Designing a minibinder against uroporphyrin-III C-methyltransferase

The target is an alphaproteobacterial protein annotated as uroporphyrin-III C-methyltransferase, and the sequence used may be a single domain of it.

Target sequence: MPPARPPIPDTPGERIRVKRIYRAARVSDGKRILVDRLWPRGVAKDRARLFDWCKDIAPSDTLRHWFHANPDQWQDFSTRYRAELATREDLVCELAGYAQGDVVTLLYASKDEEHNNAVVLRDCLRRWLEREGKNDRPT

The starting binder is a helical protein of 73 residues: SEEEMKEVLRRLLEKYGVDREIVKKAVEKEGLPRVLFMSNEQAAKLIDVHREFRQETGDSEKFSELLKEVLSE

This is the structural model for those sequences.
Amino acid sequence: MPPARPPIPDTPGERIRVKRIYRAARVSDGKRILVDRLWPRGVAKDRARLFDWCKDIAPSDTLRHWFHANPDQWQDFSTRYRAELATREDLVCELAGYAQGDVVTLLYASKDEEHNNAVVLRDCLRRWLEREGKNDRPT
Amino acid sequence: SEEEMKEVLRRLLEKYGVDREIVKKAVEKEGLPRVLFMSNEQAAKLIDVHREFRQETGDSEKFSELLKEVLSE
């Protein structure tokens, strides 16, 4: 029998997840979206099971290179990346829009599972979903 | 070119059955980002158009401008 579609969490923040792309893909991942600018080494596209590669929502090359050279400056990275995301509300809202009906799993390649671009983006999306969910009824 | 991108956009709007008048009014009232988030049928269609436009053209910056131009035709 084919696997049943996993239930969607009622809490908006629980619908946005982060996961290293090198971990096994699961049906429970929902919409799998790669949010790195560069394609991860050693990952075949036909095996990644991506819904989309949204590379334009990733940190700029300048910010990525800067953080690579300054990995201990997480707060500064977070602040600068949020500023970049503020100029791309169209992409932020597209990704948040998928979470209206699905789990959305943001995929990244970094070995640092706590301090990476996907974590900042997840927090941005969760905050967006929490504010809009409380103030606007779906139509 | 922008004309080629507009043709892609017109095709995608047709493919997904986007109601141009409903979306035009919504974008004028709320702005594109908010419309993309709305949990209604037209918003869901526009999300698909937005994603495929980016995938097909390779452009991620001109969608809002070109959408407004096409919706005004």

The site centers on the target helix running from E89 to Q100, flanked by helical W128, L129, E132 and D136 on one side and by the loop around F51 and D52 on the other. The binder meets it mainly with its third and fourth helices. All structures and binding effects here are computed, not measured, and may be mistaken. Mutations always refer to the binder, and each variant is built on and compared with the incumbent, the best design up to that point.

The first variant, F37A with R51I, appears in the predictions to compromise binding severely. In the incumbent, F37 lies against target C93, A96, Q100, L129 and E132, while R51 rests on target F51 and D52 and hydrogen-bonds to Y98. The variant has no reliable bound structure, plausibly because both main helices give up an anchor.

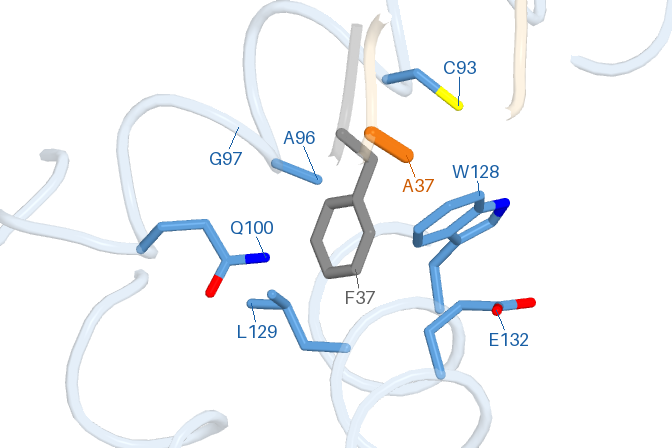
F37A, laid onto the earlier design's pose near target C93, A96 and L129, with the old side chain gray, the new one orange and target residues blue. Throughout, dashed lines are the polar contacts of just the one model drawn; only those that persist from model to model count as bonds in the text.

As far as predicted binding goes, combining P33E, R34N, L36Y and F37L is strongly detrimental. Again the binder cannot be placed with confidence. P33E puts an acid beside target E89 and D90, and R34N removes salt bridges to target E132 and D136, so charge mismatch is a reasonable suspect. Tyrosine may also crowd the space L36 fills against target D90 and C93.

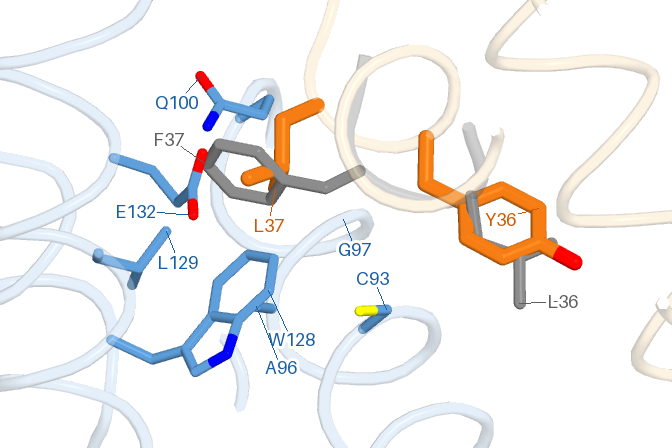
F37L and L36Y, with target C93, A96, W128 and L129.

For the P33K, F37L, M38R and S64R variant, predicted affinity rises. K33 keeps proline's contact with target C93, reaches W128 and forms a salt bridge with E89. Positions 38 and 64 had no stable contacts, but R38 now pairs with target D136, and R64 with E89 and D90. The smaller L37 retains target C93, A96 and E132 and the backbone hydrogen bond to Q100. Added positive charge on an acidic surface probably helps, though no mutation is isolated. All four carry forward.

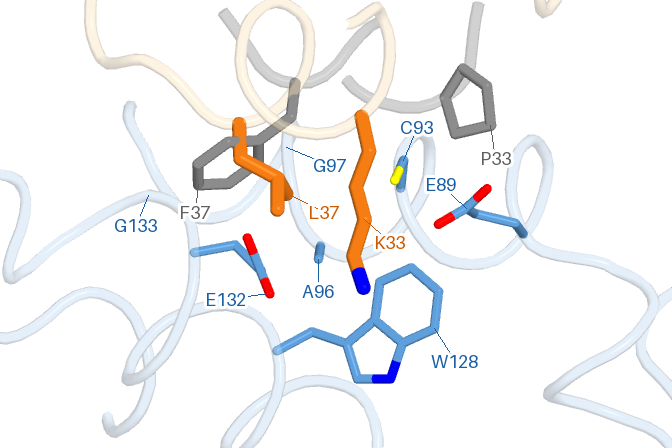
F37L and P33K, with target E89, C93, A96 and W128.

K33H with R64Y is predicted to weaken binding sharply. H33 touches only target W128, and Y64 merely leans on D90. The salt bridges from both positions to this acidic end of the target helix disappear, which may account for the loss. The incumbent stays.

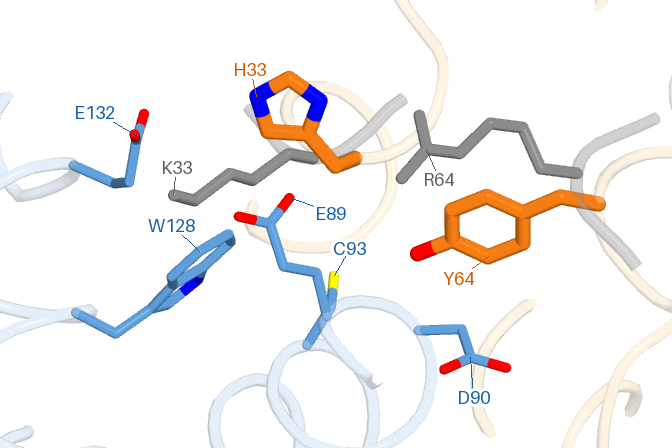
K33H and R64Y, with target E89, D90 and W128.

The pair E30F and F63V is also heavily detrimental in the model. Position 30 has no lasting target contact before or after, and position 63 only grazes target D90 either way. Binder I47 and H50 lose touch with target E94 and L91 respectively, but the contacts do not explain so large a drop. Shrinking F63 might disturb the binder's own core.

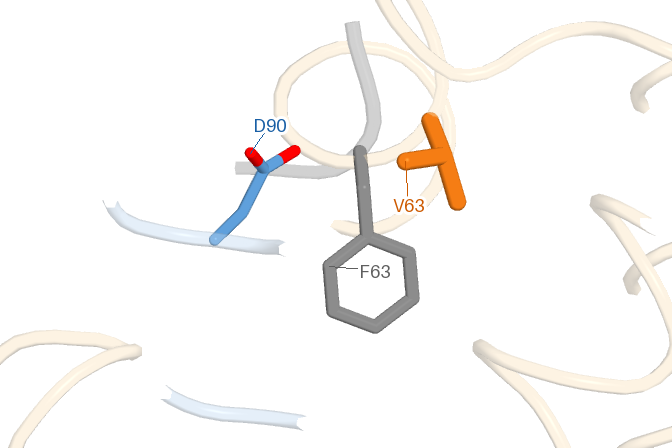
F63V, with target D90.

With E30Y and I47K, predicted affinity climbs steeply. Y30 gains a contact with target T139. K47 lies along target E94, G97 and Y98 as isoleucine did, and binder L32, K33 and L36 settle against target D90. Lysine offers a hydrocarbon stem with a positive tip, which should suit a patch bordered by glutamate, although no new salt bridge appears. The credit cannot be divided, and both mutations join the incumbent.

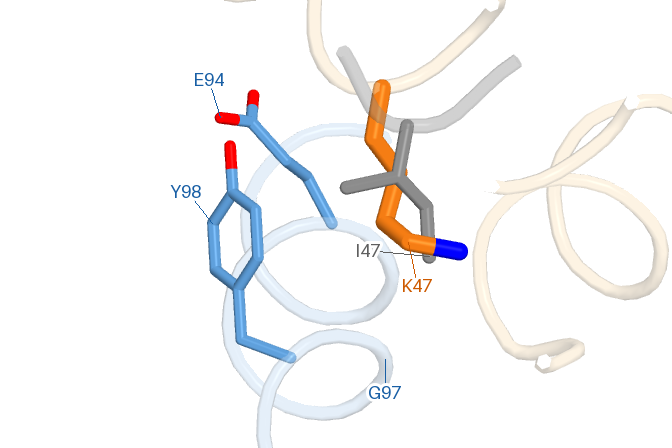
I47K, with target E94, G97 and Y98.

L37A with R38M appears to cost a great deal of computed binding. A37 keeps the backbone bond to target Q100 but trades A96 and E132 for C93 and W128. R38, by now paired with target E132, becomes a methionine that just brushes G97. Lost nonpolar bulk and lost charge could both contribute.

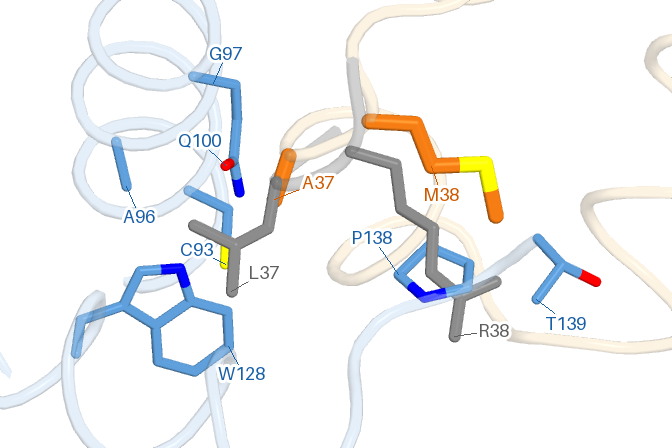
L37A and R38M, with target C93, A96, G97 and Q100.

For predicted binding, L32K with R51Q is very harmful, and no dependable pose emerges. L32 had rested against target D90. Glutamine can still form hydrogen bonds, but it lacks arginine's reach and charge for the site beside target F51, D52 and Y98. Both replacements of R51 have now coincided with loss of the pose, though each had a companion mutation.

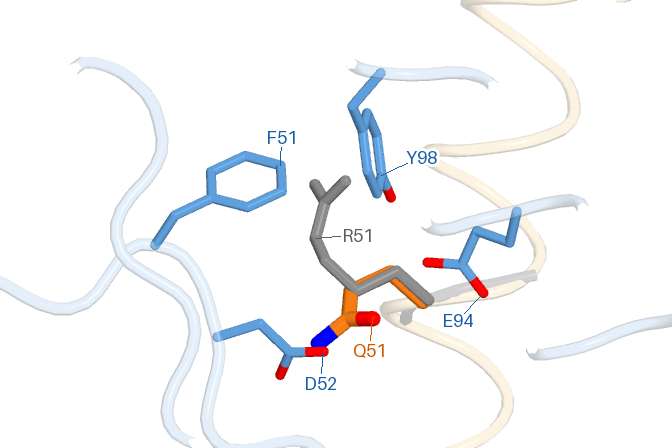
R51Q, laid onto the earlier design's pose, with target F51, D52 and Y98.

For the K47R and Q55N variant, modelled affinity improves. R47 keeps lysine's contacts with target E94, G97 and Y98 and adds a hydrogen bond to the G97 backbone. N55 preserves glutamine's bond to target D52. The new backbone bond is the more visible explanation, but the mutations are not tested separately. Both carry forward.

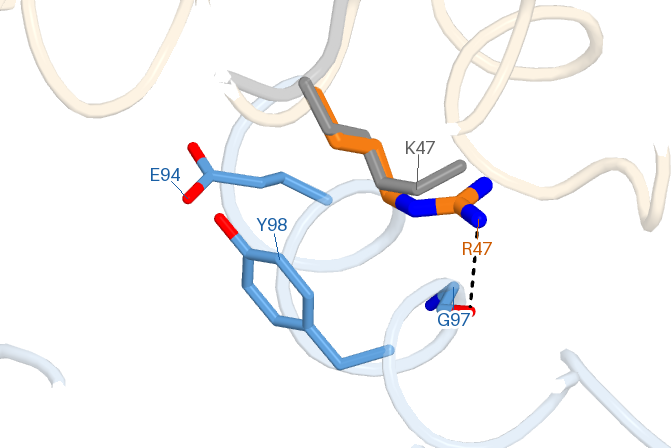
K47R, with target E94, G97 and Y98.

R34K with R64Q appears to be neutral for predicted binding, and the incumbent stands. K34 only skims target E132 and N135, giving up arginine's salt bridge to E132, and Q64 lets go of target D90. These bridges therefore seem dispensable here, which suggests that the earlier K33H and R64Y result involved more than lost charge at 64.

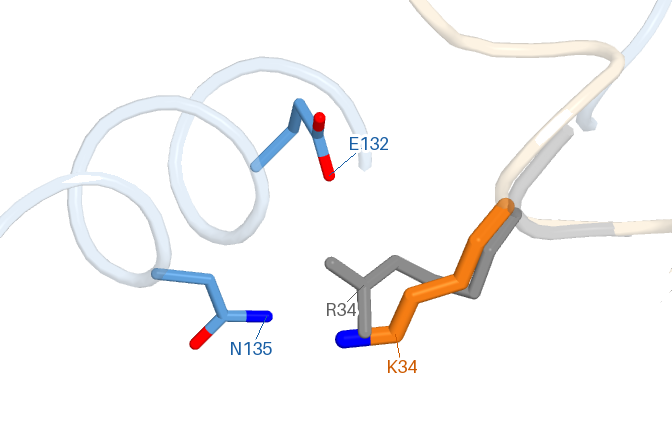
R34K, with target E132 and N135.

L37N with R64Y is strongly detrimental to computed binding. Leucine now nestles among target C93, A96, W128, L129 and E132, and asparagine swaps that packing for hydrogen bonds to W128 and the C93 backbone. Binder R38 also loses its salt bridge. A polar group is probably poor compensation in this largely nonpolar pocket. However, Y64, which replaces the bridge to target D90 with simple contact, has now featured in two large losses and may share the blame.

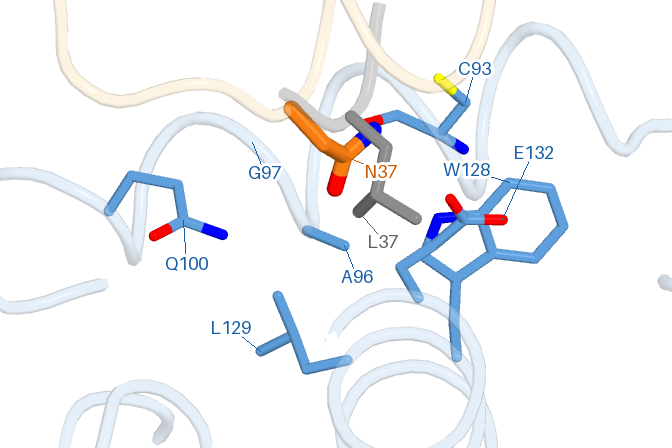
L37N, with target C93, A96, W128 and L129.

With L37V and R38K, predicted affinity stays level, and neither is adopted. V37 no longer reaches target W128 or L129 but holds C93, A96, E132 and the Q100 backbone bond. K38 maintains the salt bridge to target E132. Unlike L37A with R38M, this pair conserves both branched nonpolar bulk and positive charge, which may be enough.

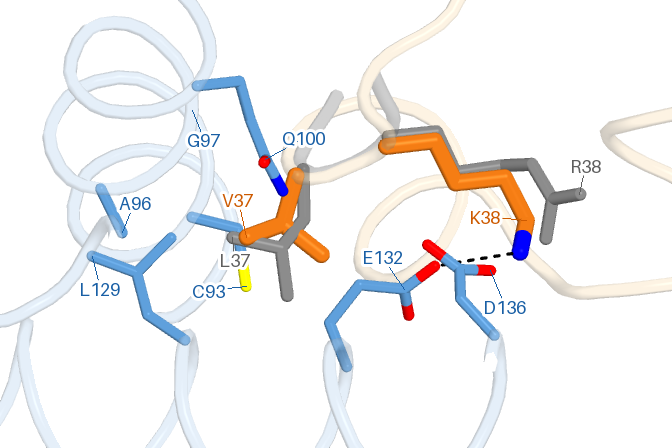
L37V and R38K, with target C93, A96 and E132.

Together, K33Y, R34M, L36R and R47D appear to cripple binding in the model, leaving no trustworthy pose. The salt bridges to target E89 and E132 lose their binder partners, arginine displaces the leucine against target C93, and aspartate is introduced where it would face target E94. Repulsion is a plausible factor, but the causes cannot be separated.

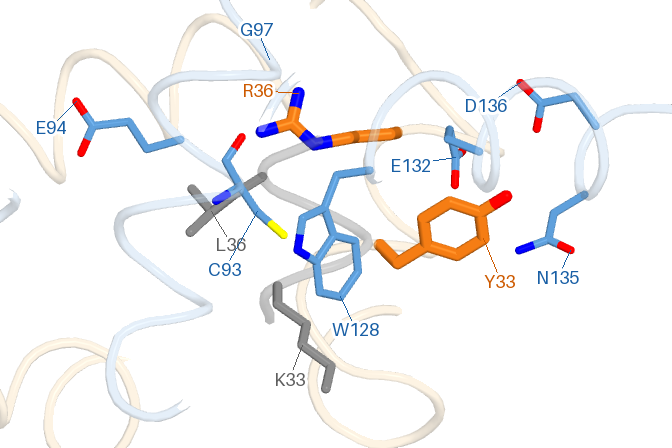
K33Y and L36R, laid onto the earlier design's pose, with target C93, W128 and E132.

As far as predicted binding goes, the set K33P, L37M, S39N and N55H is neutral, so the incumbent remains. P33 loses the salt bridge but still contacts target E89, C93 and W128. M37 reproduces leucine's contacts, N39 touches target Q100 as serine did, and H55 keeps the hydrogen bond to target D52. Preserving the packing at 33 may matter more than its charge.

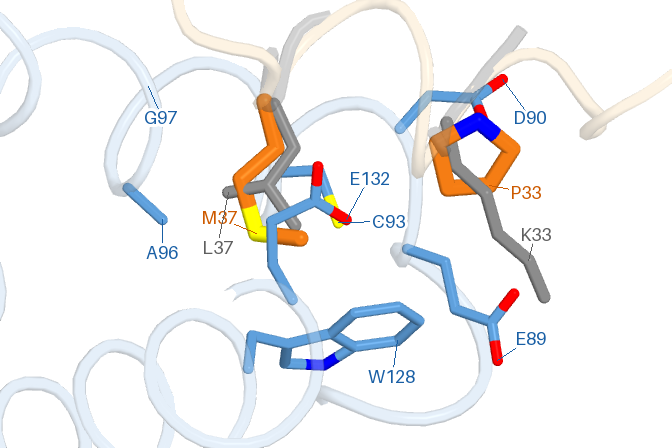
L37M and K33P, with target E89, C93, A96 and W128.

For the L37Y and S60A variant, predicted affinity falls. Y37 leaves target C93, extends to D136 and hydrogen-bonds to Q100 and the G133 backbone, while binder K33 loses target W128 and binder R38 loses its bridge to E132. A60 touches target D56 much as serine did. Tyrosine's new bonds may come at the price of displacing its neighbors, though S60A could contribute.

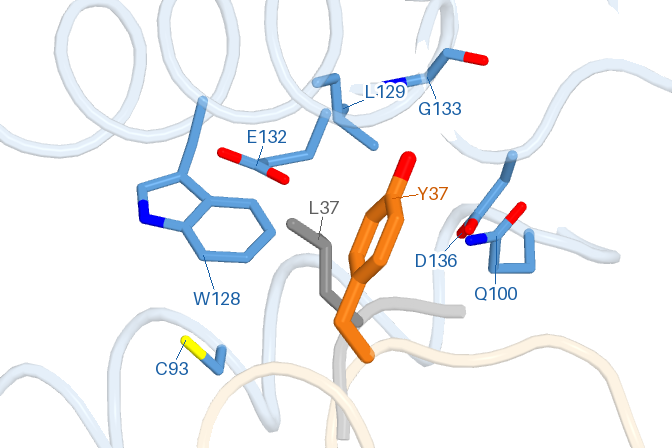
L37Y, with target Q100, E132, G133 and D136.

The combination of L36N, R47Y, D48V and N55G is predicted to damage binding badly, and no credible complex results. It removes the leucine against target D90 and C93, the arginine bonded to G97 and the side chain bonded to D52. Binder D48 had only a glancing contact with target Y98. Glycine may also destabilize the fourth helix.

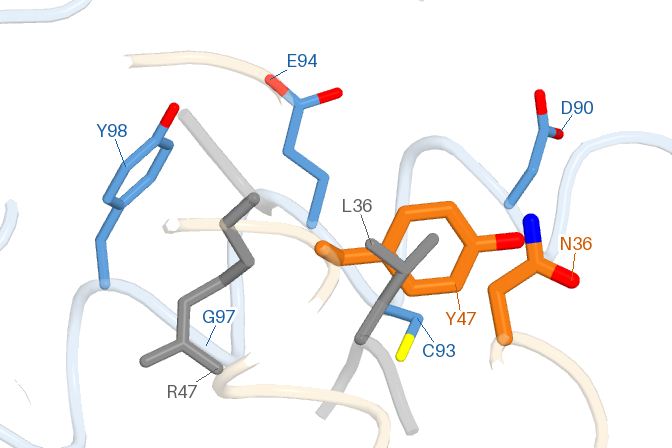
R47Y and L36N, with target C93, E94, G97 and Y98.

The best design overall is the incumbent established by K47R and Q55N. Relative to the start it carries E30Y, P33K, F37L, M38R, I47R, Q55N and S64R, and it is predicted to bind far better, with a confidently modelled interface.

Final sequence: SEEEMKEVLRRLLEKYGVDREIVKKAVEKYGLKRVLLRSNEQAAKLRDVHREFRNETGDSEKFRELLKEVLSE

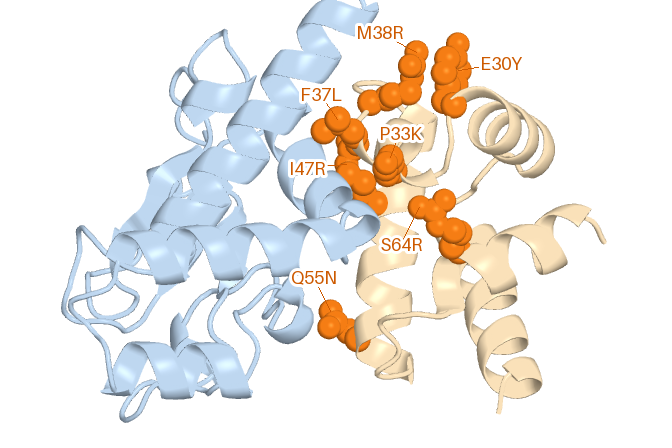
The whole final complex, with the target pale blue, the binder pale orange and the side chains that differ from the start as orange spheres.

The predictions favor a binder with a nonpolar center and positively charged surroundings, although every lesson comes from mutations made in combination. Binder position 37 suits leucine, methionine or valine in the pocket by target C93 and A96, with leucine kept at 36 and lysine or proline at 33. On the fourth helix they favor arginine at 47, across target E94, G97 and Y98, and at 51, beside target F51, D52 and Y98. Position 55 accepts several hydrogen-bonding partners for target D52. Binder H50 and R54 engage target E94, with R54 also bridging to D52, but neither is varied. Arginine or lysine at 38 complements target E132, whereas the salt bridges from 34 and 64 look optional.

The predictions argue against acids at 33 or 47, alanine, asparagine or tyrosine at 37, and tyrosine at 64. They also counsel caution in shrinking F63 or replacing L36 or R51, since every variant that alters either of the last two loses its reliable pose.